# Antibody variants against a winged helix regulator

The target is a winged helix family transcriptional regulator from Actinomycetes.

Target sequence: MIKVQEISIDPSTRRAWRAGEEITLSRKEFDLVHALITRAGDIVTRDELMREVWHTSFWTSSKTIDVHLGWVRRKLGDDSRRPHLITTIRGKGLRFEKSSPAA

Starting antibody Fv, numbered sequentially along each chain: VH: QVQLQHSGGGLEQPGGSLRISCAASGFNIKYFDMSWVRQAPGKGLQWVSTIDYYGGTTHYADSVRGRFTVSRDTSKNMVYLQMNSLRVEDTALYYCVKSFPGPLFWGQGTLVTVSS VL: DIQMTQSPATLSVSPGETVTLSCRASQSIKDFLAWYRHKAGQAPMILVSGASERESGAPARFSGSGYGTEFTLTITSLQSEDFAVYYCLQDRSVPLTFGQGTKVEVK

Co-folded model of the target and the binder:
Amino acid sequence: MIKVQEISIDPSTRRAWRAGEEITLSRKEFDLVHALITRAGDIVTRDELMREVWHTSFWTSSKTIDVHLGWVRRKLGDDSRRPHLITTIRGKGLRFEKSSPAA
Amino acid sequence: QVQLQHSGGGLEQPGGSLRISCAASGFNIKYFDMSWVRQAPGKGLQWVSTIDYYGGTTHYADSVRGRFTVSRDTSKNMVYLQMNSLRVEDTALYYCVKSFPGPLFWGQGTLVTVSS
Amino acid sequence: DIQMTQSPATLSVSPGETVTLSCRASQSIKDFLAWYRHKAGQAPMILVSGASERESGAPARFSGSGYGTEFTLTITSLQSEDFAVYYCLQDRSVPLTFGQGTKVEVK
Repeated sequence: MIKVQEISIDPSTRRAWRAGEEITLSRKEFDLVHALITRAGDIVTRDELMREVWHTSFWTSSKTIDVHLGWVRRKLGDDSRRPHLITTIRGKGLRFEKSSPAA
Repeated sequence: QVQLQHSGGGLEQPGGSLRISCAASGFNIKYFDMSWVRQAPGKGLQWVSTIDYYGGTTHYADSVRGRFTVSRDTSKNMVYLQMNSLRVEDTALYYCVKSFPGPLFWGQGTLVTVSS
Repeated sequence: DIQMTQSPATLSVSPGETVTLSCRASQSIKDFLAWYRHKAGQAPMILVSGASERESGAPARFSGSGYGTEFTLTITSLQSEDFAVYYCLQDRSVPLTFGQGTKVEVK
């Protein structure tokens, strides 16, 4: 069980929870959250995400990451305008935050 | 570029032992389950063993439990399968596989032949 | 363990035809289903993951669909390299389980 803030995942059963309530993620959504939460506090680059989740080293657009990120944010309750879970680091990648920013 | 380089295959007698290994490059095995899958001549694909990346828990098919041991060395990015008490039915092409998360990525395999 | 059942076992067809292969899981695997093309002596080639997402190296003639327990792979306009064995795989949980394969052969 990996837990960061109110999000928990169990890699062995492919299950996820938000504040103790189980949530359903698609395969790609789960893989995206997993790549980020296992490296919480670190920037995961868009290249790493394309290689690990979409299994490609050659890509012309990472729009698929942004589409799935939008779906993930809704399911996790993360506000896309003021996120507390997953931060977009422009020009670098994404970061799952270890703690919520101060109010 | 993801690559899985096999070594250690060959011929062994029934009751013998053999260790096969897999060197990973292009990714860090500490973030992925690593699996062994085999194909005996004329047969389909058969899962053999998995070492989970989280906690390092090992899993085995019933046909190999107690005889085979999967392990890894994350400092060398290596995966191993120790095969003891070999049987003729263990003859197969053995694939090292990067598995969860993401889709399976397969090495080219190494042949293990068990015959007297 | 989650059993994966493929049908048909064998499919005899001519180049240029369109075929549909089926895969059924014994319990829900959501979309944790992948399709592989396997030629003897080579590593399996991934075609589709997440039930419906075509992988970057897979030709556009391959498409997958399904969710839960019922899945299909469609191959439009079969090419010579498509005469091979096709496997479905679930990775919802360990042990990883494969269907028994569908052999697509020249008529």

All structures and effects described here are computed predictions, plausible but untested by experiment.

## Heavy p.Gly102Leu

Leucine replaces heavy Gly102 in CDR-H3, whose backbone hydrogen-bonds to target Arg27. Compared with the starting design, which serves as the reference, the variant is less likely to bind, by the model. No reliable binding arrangement emerges. The loop may need glycine's backbone freedom, or it may lack room for a side chain. Glycine stays.

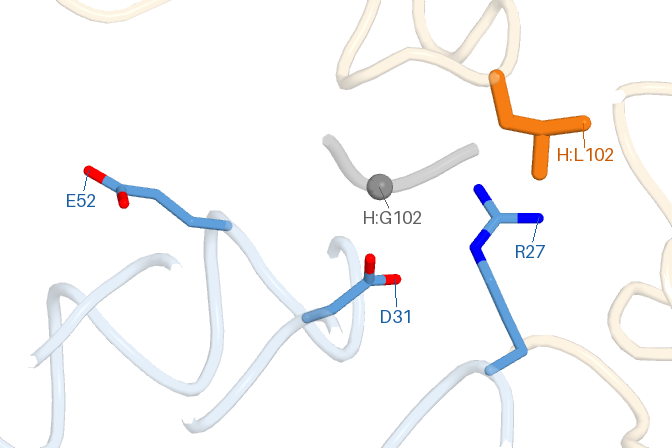
Heavy p.Gly102Leu laid onto the reference pose, with the old residue gray, the new one orange and target Arg27, Asp31 and Glu52 blue. Each close-up shows one of several predicted models, with close polar atoms joined by dashes; only those that persist from model to model count as bonds in the text.

## Light p.Phe32Tyr and p.Glu53Asp

Two conservative replacements come together. Light Phe32 in CDR-L1 rests against target Arg14 and Arg27, while light Glu53 in CDR-L2 touches target Lys28 and hydrogen-bonds to target Trp54. Predicted affinity is essentially unchanged, and the reference stands.

The tyrosine meets the same arginines, so its hydroxyl seems to add little. The shorter aspartate keeps the lysine contact but loses the hydrogen bond, and light Asp31 parts from target Ser26.

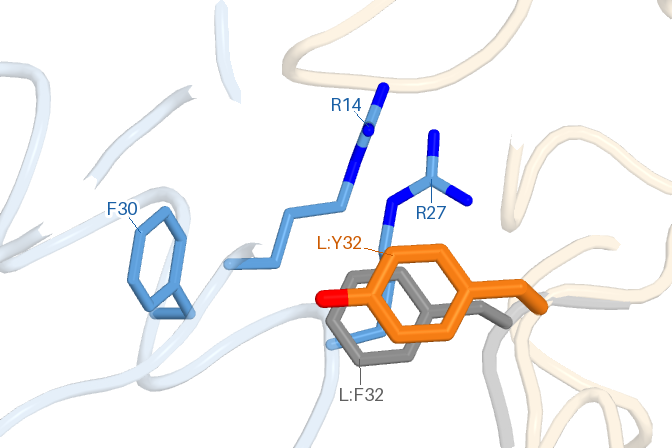
Light p.Phe32Tyr beside target Arg14, Arg27 and Phe30.

## Heavy p.Phe100Leu

Heavy Phe100 in CDR-H3, nestled against target Pro11, Arg14 and Phe30, becomes leucine. This is expected to reduce affinity and is not kept. The model cannot place the variant with confidence. Leucine is also hydrophobic, so the patch probably favors the broad, flat face of an aromatic ring.

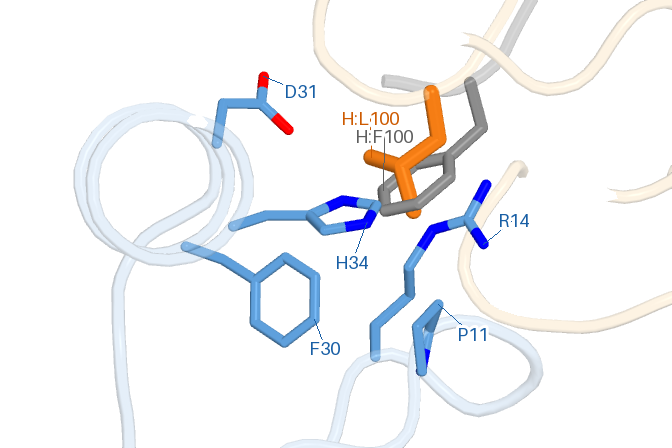
Heavy p.Phe100Leu among target Pro11, Arg14, Phe30, Asp31 and His34.

## Light p.Phe32Trp

Tryptophan replaces light Phe32, the ring lying against target Arg14 and Arg27. The modelled interface improves, and this variant becomes the reference.

Light Trp32 keeps both arginines and also reaches target Phe30, although heavy Tyr31 loses contact with target Arg39. The larger, electron-rich indole plausibly suits a patch that mixes positive charges with an aromatic ring.

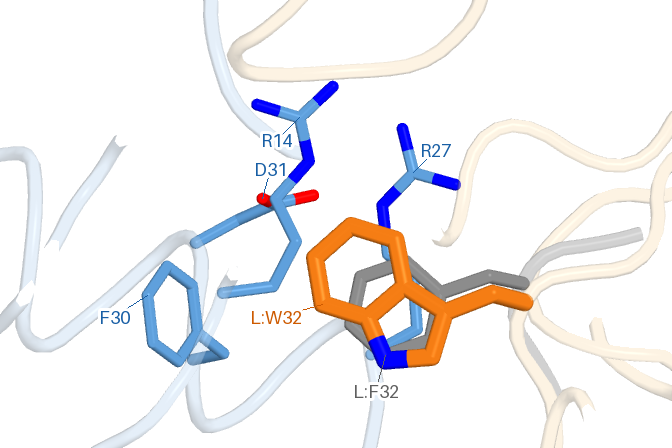
Light p.Phe32Trp with target Arg14, Arg27, Phe30 and Asp31.

## Heavy p.Gly102Tyr and p.Pro103Gln

Neighboring CDR-H3 residues change to tyrosine and glutamine. Heavy Gly102 hydrogen-bonds to target Arg27, and heavy Pro103 leans on target His55 and forms a backbone hydrogen bond with it. The pair is expected to reduce affinity sharply, so neither replacement is retained.

No dependable complex is predicted. Swapping out both glycine and proline could reshape the loop, but their separate effects cannot be read from this variant.

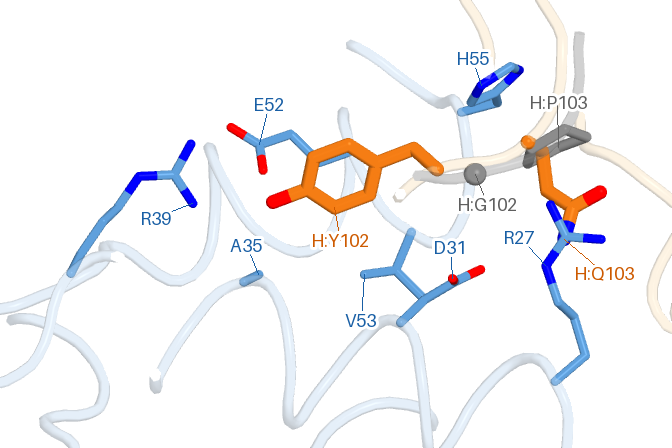
Heavy p.Gly102Tyr and p.Pro103Gln laid onto the reference pose, near target Arg27, Asp31, Glu52 and His55.

## Light p.Trp32Phe and p.Glu53Asp

Light Trp32, which covers target Arg14, Arg27 and Phe30, reverts to phenylalanine. Light Glu53, now touching target Lys28 and hydrogen-bonding to target Trp54 and His68, shortens to aspartate. By the model, binding is far less likely, and the reference is unchanged.

The variant has no trustworthy pose. Giving up the indole probably accounts for some of the drop. The shorter acid may add to it, although it appears tolerated alongside light Tyr32.

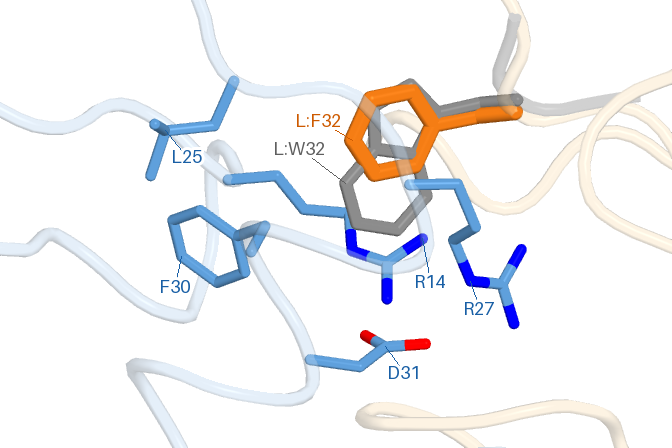
Light p.Trp32Phe near target Arg14, Leu25, Arg27, Phe30 and Asp31.

## Heavy p.Pro103Ile

Isoleucine takes the place of heavy Pro103, which holds target His55 through close contact and a backbone hydrogen bond. The modelled interface deteriorates severely, leaving no contacts that can be trusted. Proline stays. Its ring restricts the backbone and may set the shape of CDR-H3 in a way that a branched hydrophobic side chain cannot.

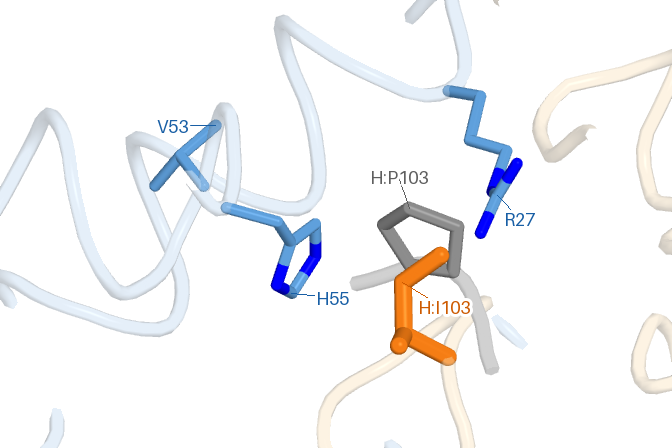
Heavy p.Pro103Ile with target Arg27, Val53 and His55.

## Light p.Glu53Arg

This replacement reverses the charge of light Glu53, the partner of target Lys28, Trp54 and His68. A large reduction in affinity is expected, and glutamate is retained. The model settles on no convincing complex. A long, positive side chain may be repelled by the lysine, and it cannot accept hydrogen bonds as a carboxylate does.

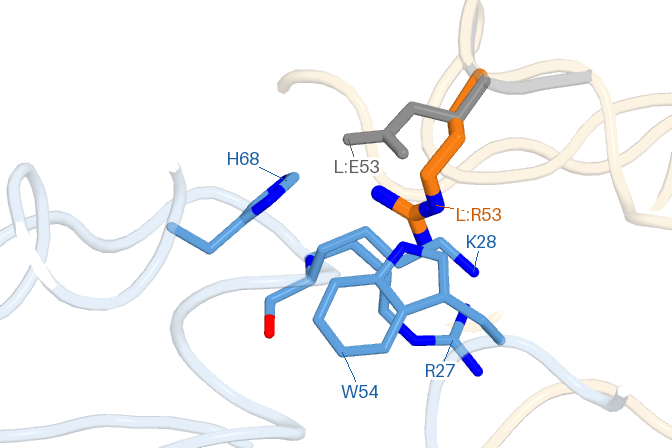
Light p.Glu53Arg laid onto the reference pose, near target Arg27, Lys28, Trp54 and His68.

## Heavy p.Pro103Met

Heavy Pro103, still against target His55, changes to methionine. The model makes this variant much less likely to bind, and it is set aside. Its placement on the target is uncertain. A flexible, unbranched side chain also failing here suggests that proline's geometry matters more than its hydrophobicity.

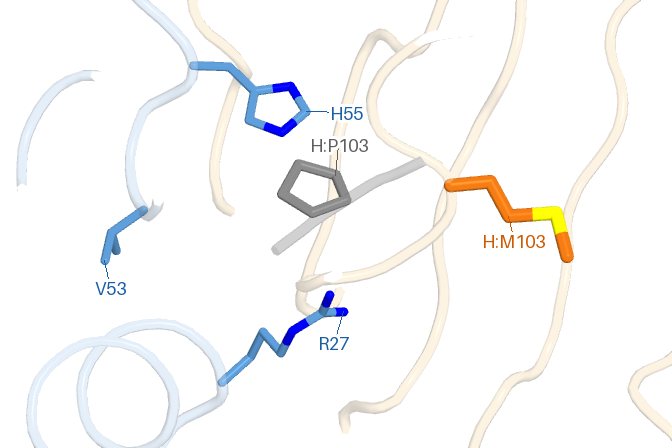
Heavy p.Pro103Met laid onto the reference pose, beside target Arg27, Val53 and His55.

## Light p.Gly50Val

Valine replaces light Gly50, a CDR-L2 residue that only grazes target Arg27. The modelled interface deteriorates greatly, so glycine remains. Without a reliable pose the cause is conjecture: valine may crowd the arginine or strain the loop. A residue with little contact can still matter by being small.

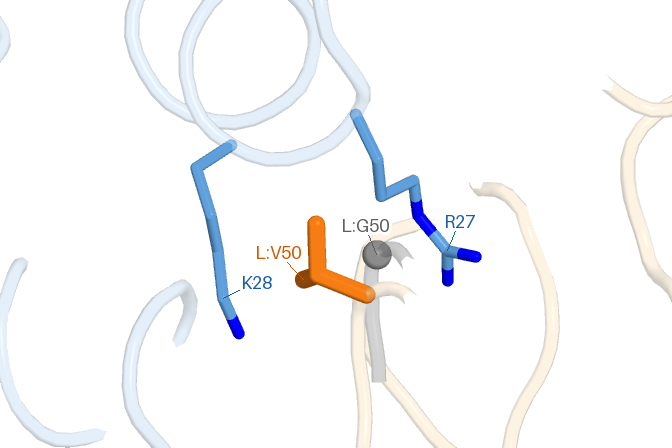
Light p.Gly50Val next to target Arg27 and Lys28.

## Heavy p.Asp33Tyr

Heavy Asp33 in CDR-H1, which forms a salt bridge with target Arg14, becomes tyrosine. The replacement is expected to enhance affinity and joins light Trp32 in the reference.

The new ring lies against target Pro11, and the antibody shifts on the target. Heavy Tyr31 gains a backbone hydrogen bond to target Thr38, contact with target Arg39 and a hydrogen bond to target Asp42. Meanwhile heavy Tyr53, Tyr54 and Phe100 lose their packing with target His34, Pro11 and Phe30, respectively. Aromatic rings pair well with proline, and this contact, together with the repositioning, seems to outweigh the lost salt bridge.

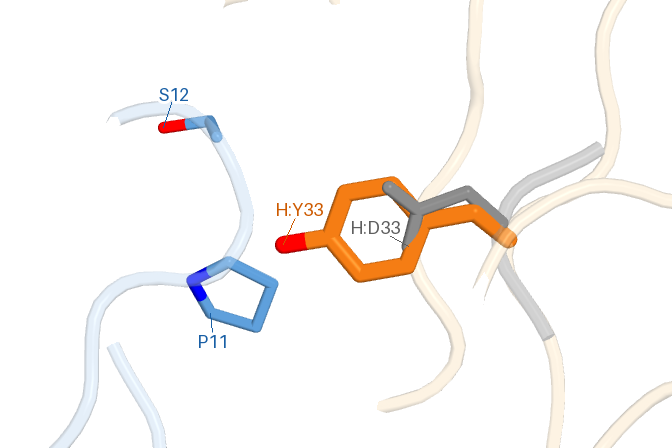
Heavy p.Asp33Tyr by target Pro11 and Ser12, with the previous binder laid onto the new pose.

## Heavy p.Tyr54Phe

This replacement removes the hydroxyl from heavy Tyr54 in CDR-H2, which touches target Met1 and Ile2 and hydrogen-bonds to the methionine's backbone. The variant is about as likely to bind, by the model, and is not adopted.

The phenylalanine meets target Thr38 instead, and heavy Phe100 loses contact with target His34. The hydrogen bond may be worth little because chain ends are often mobile, or the new contact may compensate.

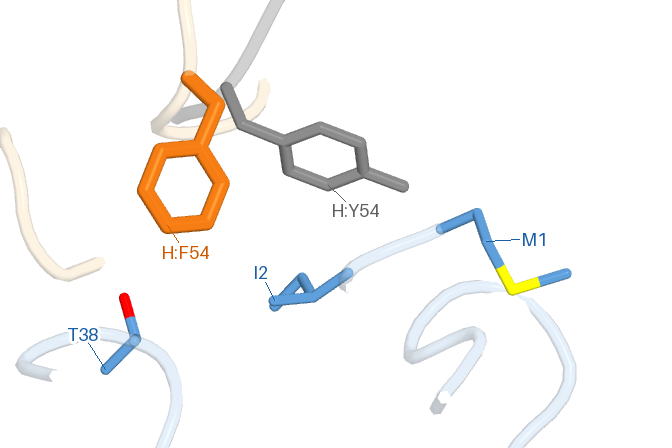
Heavy p.Tyr54Phe with target Met1, Ile2 and Thr38.

## Heavy p.Pro103Asn

Asparagine replaces heavy Pro103, which in the shifted pose sits against target Glu52 and His55. The modelled interface deteriorates, and proline is kept.

Of those two partners, the asparagine retains only the histidine. Heavy Tyr53 regains packing with target His34, but heavy Phe100 loses it, and heavy Tyr31 loses its backbone bond to target Thr38. As with the other replacements here, a loop deprived of proline's constraint is a plausible cause.

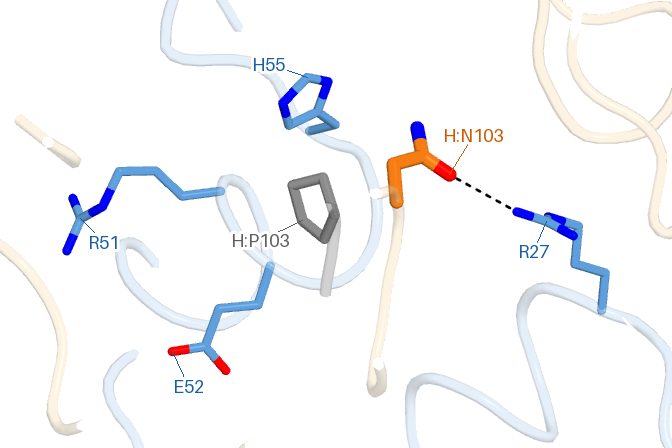
Heavy p.Pro103Asn among target Arg27, Arg51, Glu52 and His55.

## Heavy p.Tyr53Lys and light p.Arg92Lys

Each chain receives a lysine. Heavy Tyr53 in CDR-H2 contacts target Ile2 and Thr38 and hydrogen-bonds to target His34, while light Arg92 in CDR-L3 brushes target Ser12, Thr13 and Arg14. Together the replacements are expected to enhance affinity greatly, and both enter the reference.

Heavy Lys53 still meets target Ile2 and Thr38, presumably through its hydrocarbon stem, but lacks the hydrogen bond. Light Lys92 makes only glancing contact with target Pro11 through Arg14, and heavy Tyr54 no longer rests on target Met1. These contacts do not explain the gain, and neither lysine can be credited alone.

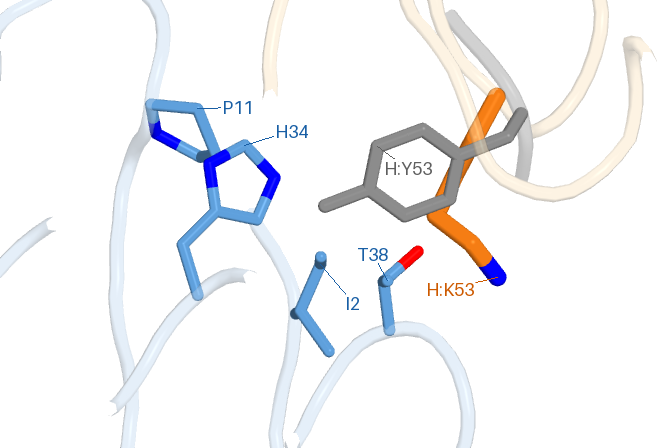
Heavy p.Tyr53Lys with target Ile2, Pro11, His34 and Thr38.

## Light p.Asp31Tyr

Light Asp31 in CDR-L1, lying against target Arg27, becomes tyrosine. Binding is far less likely, by the model, and the reference holds. No well-defined complex is predicted. A small acid probably complements the arginine, whereas tyrosine removes the charge and adds bulk next to light Trp32.

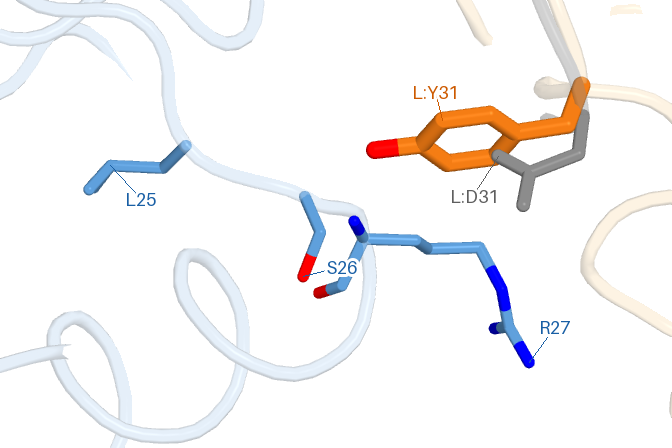
Light p.Asp31Tyr laid onto the reference pose, near target Leu25, Ser26 and Arg27.

## The resulting design

The best design carries heavy p.Asp33Tyr and p.Tyr53Lys with light p.Phe32Trp and p.Arg92Lys. Its interface is modelled with confidence, and it is predicted to be far more likely to bind than the starting antibody.

Final sequence: VH: QVQLQHSGGGLEQPGGSLRISCAASGFNIKYFYMSWVRQAPGKGLQWVSTIDKYGGTTHYADSVRGRFTVSRDTSKNMVYLQMNSLRVEDTALYYCVKSFPGPLFWGQGTLVTVSS VL: DIQMTQSPATLSVSPGETVTLSCRASQSIKDWLAWYRHKAGQAPMILVSGASERESGAPARFSGSGYGTEFTLTITSLQSEDFAVYYCLQDKSVPLTFGQGTKVEVK

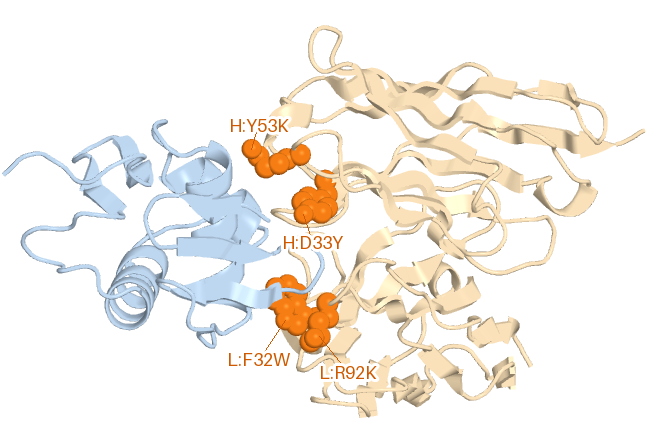
The whole final complex, with the target pale blue, the binder pale orange and side chains that differ from the start as orange spheres.

## What this target wants from a binder

The predictions favor aromatic faces over the patch around target Pro11 and Arg14. Light Trp32 spans target Arg14, Arg27, Phe30 and Asp31, heavy Phe100 meets target Pro11, Arg14 and His34, and heavy Tyr33 covers target Pro11. Light Asp91 and Val94 secure the same region with backbone hydrogen bonds to target Arg14 and Ser12.

Along the target's helices, heavy Tyr31 engages target Thr38, Arg39 and nearby Asp42, and heavy Pro101 fits against target His34, Ala35 and Thr38. Heavy Pro103 rests on target Glu52 and His55, while polar light Ser49, Glu55 and Ser56 hydrogen-bond to that histidine. Lysines at heavy 53 and light 92 are favored as a pair, and the hydroxyl of heavy Tyr54 appears dispensable.

The model also favors keeping glycine at heavy 102 and light 50, proline at heavy 103, and acids at light 31 and 53, although the evidence for light 53 predates the shift in pose. It disfavors trading the heavy Phe100 ring for leucine, placing arginine near target Lys28, and putting bulk in place of the small residues around target Arg27.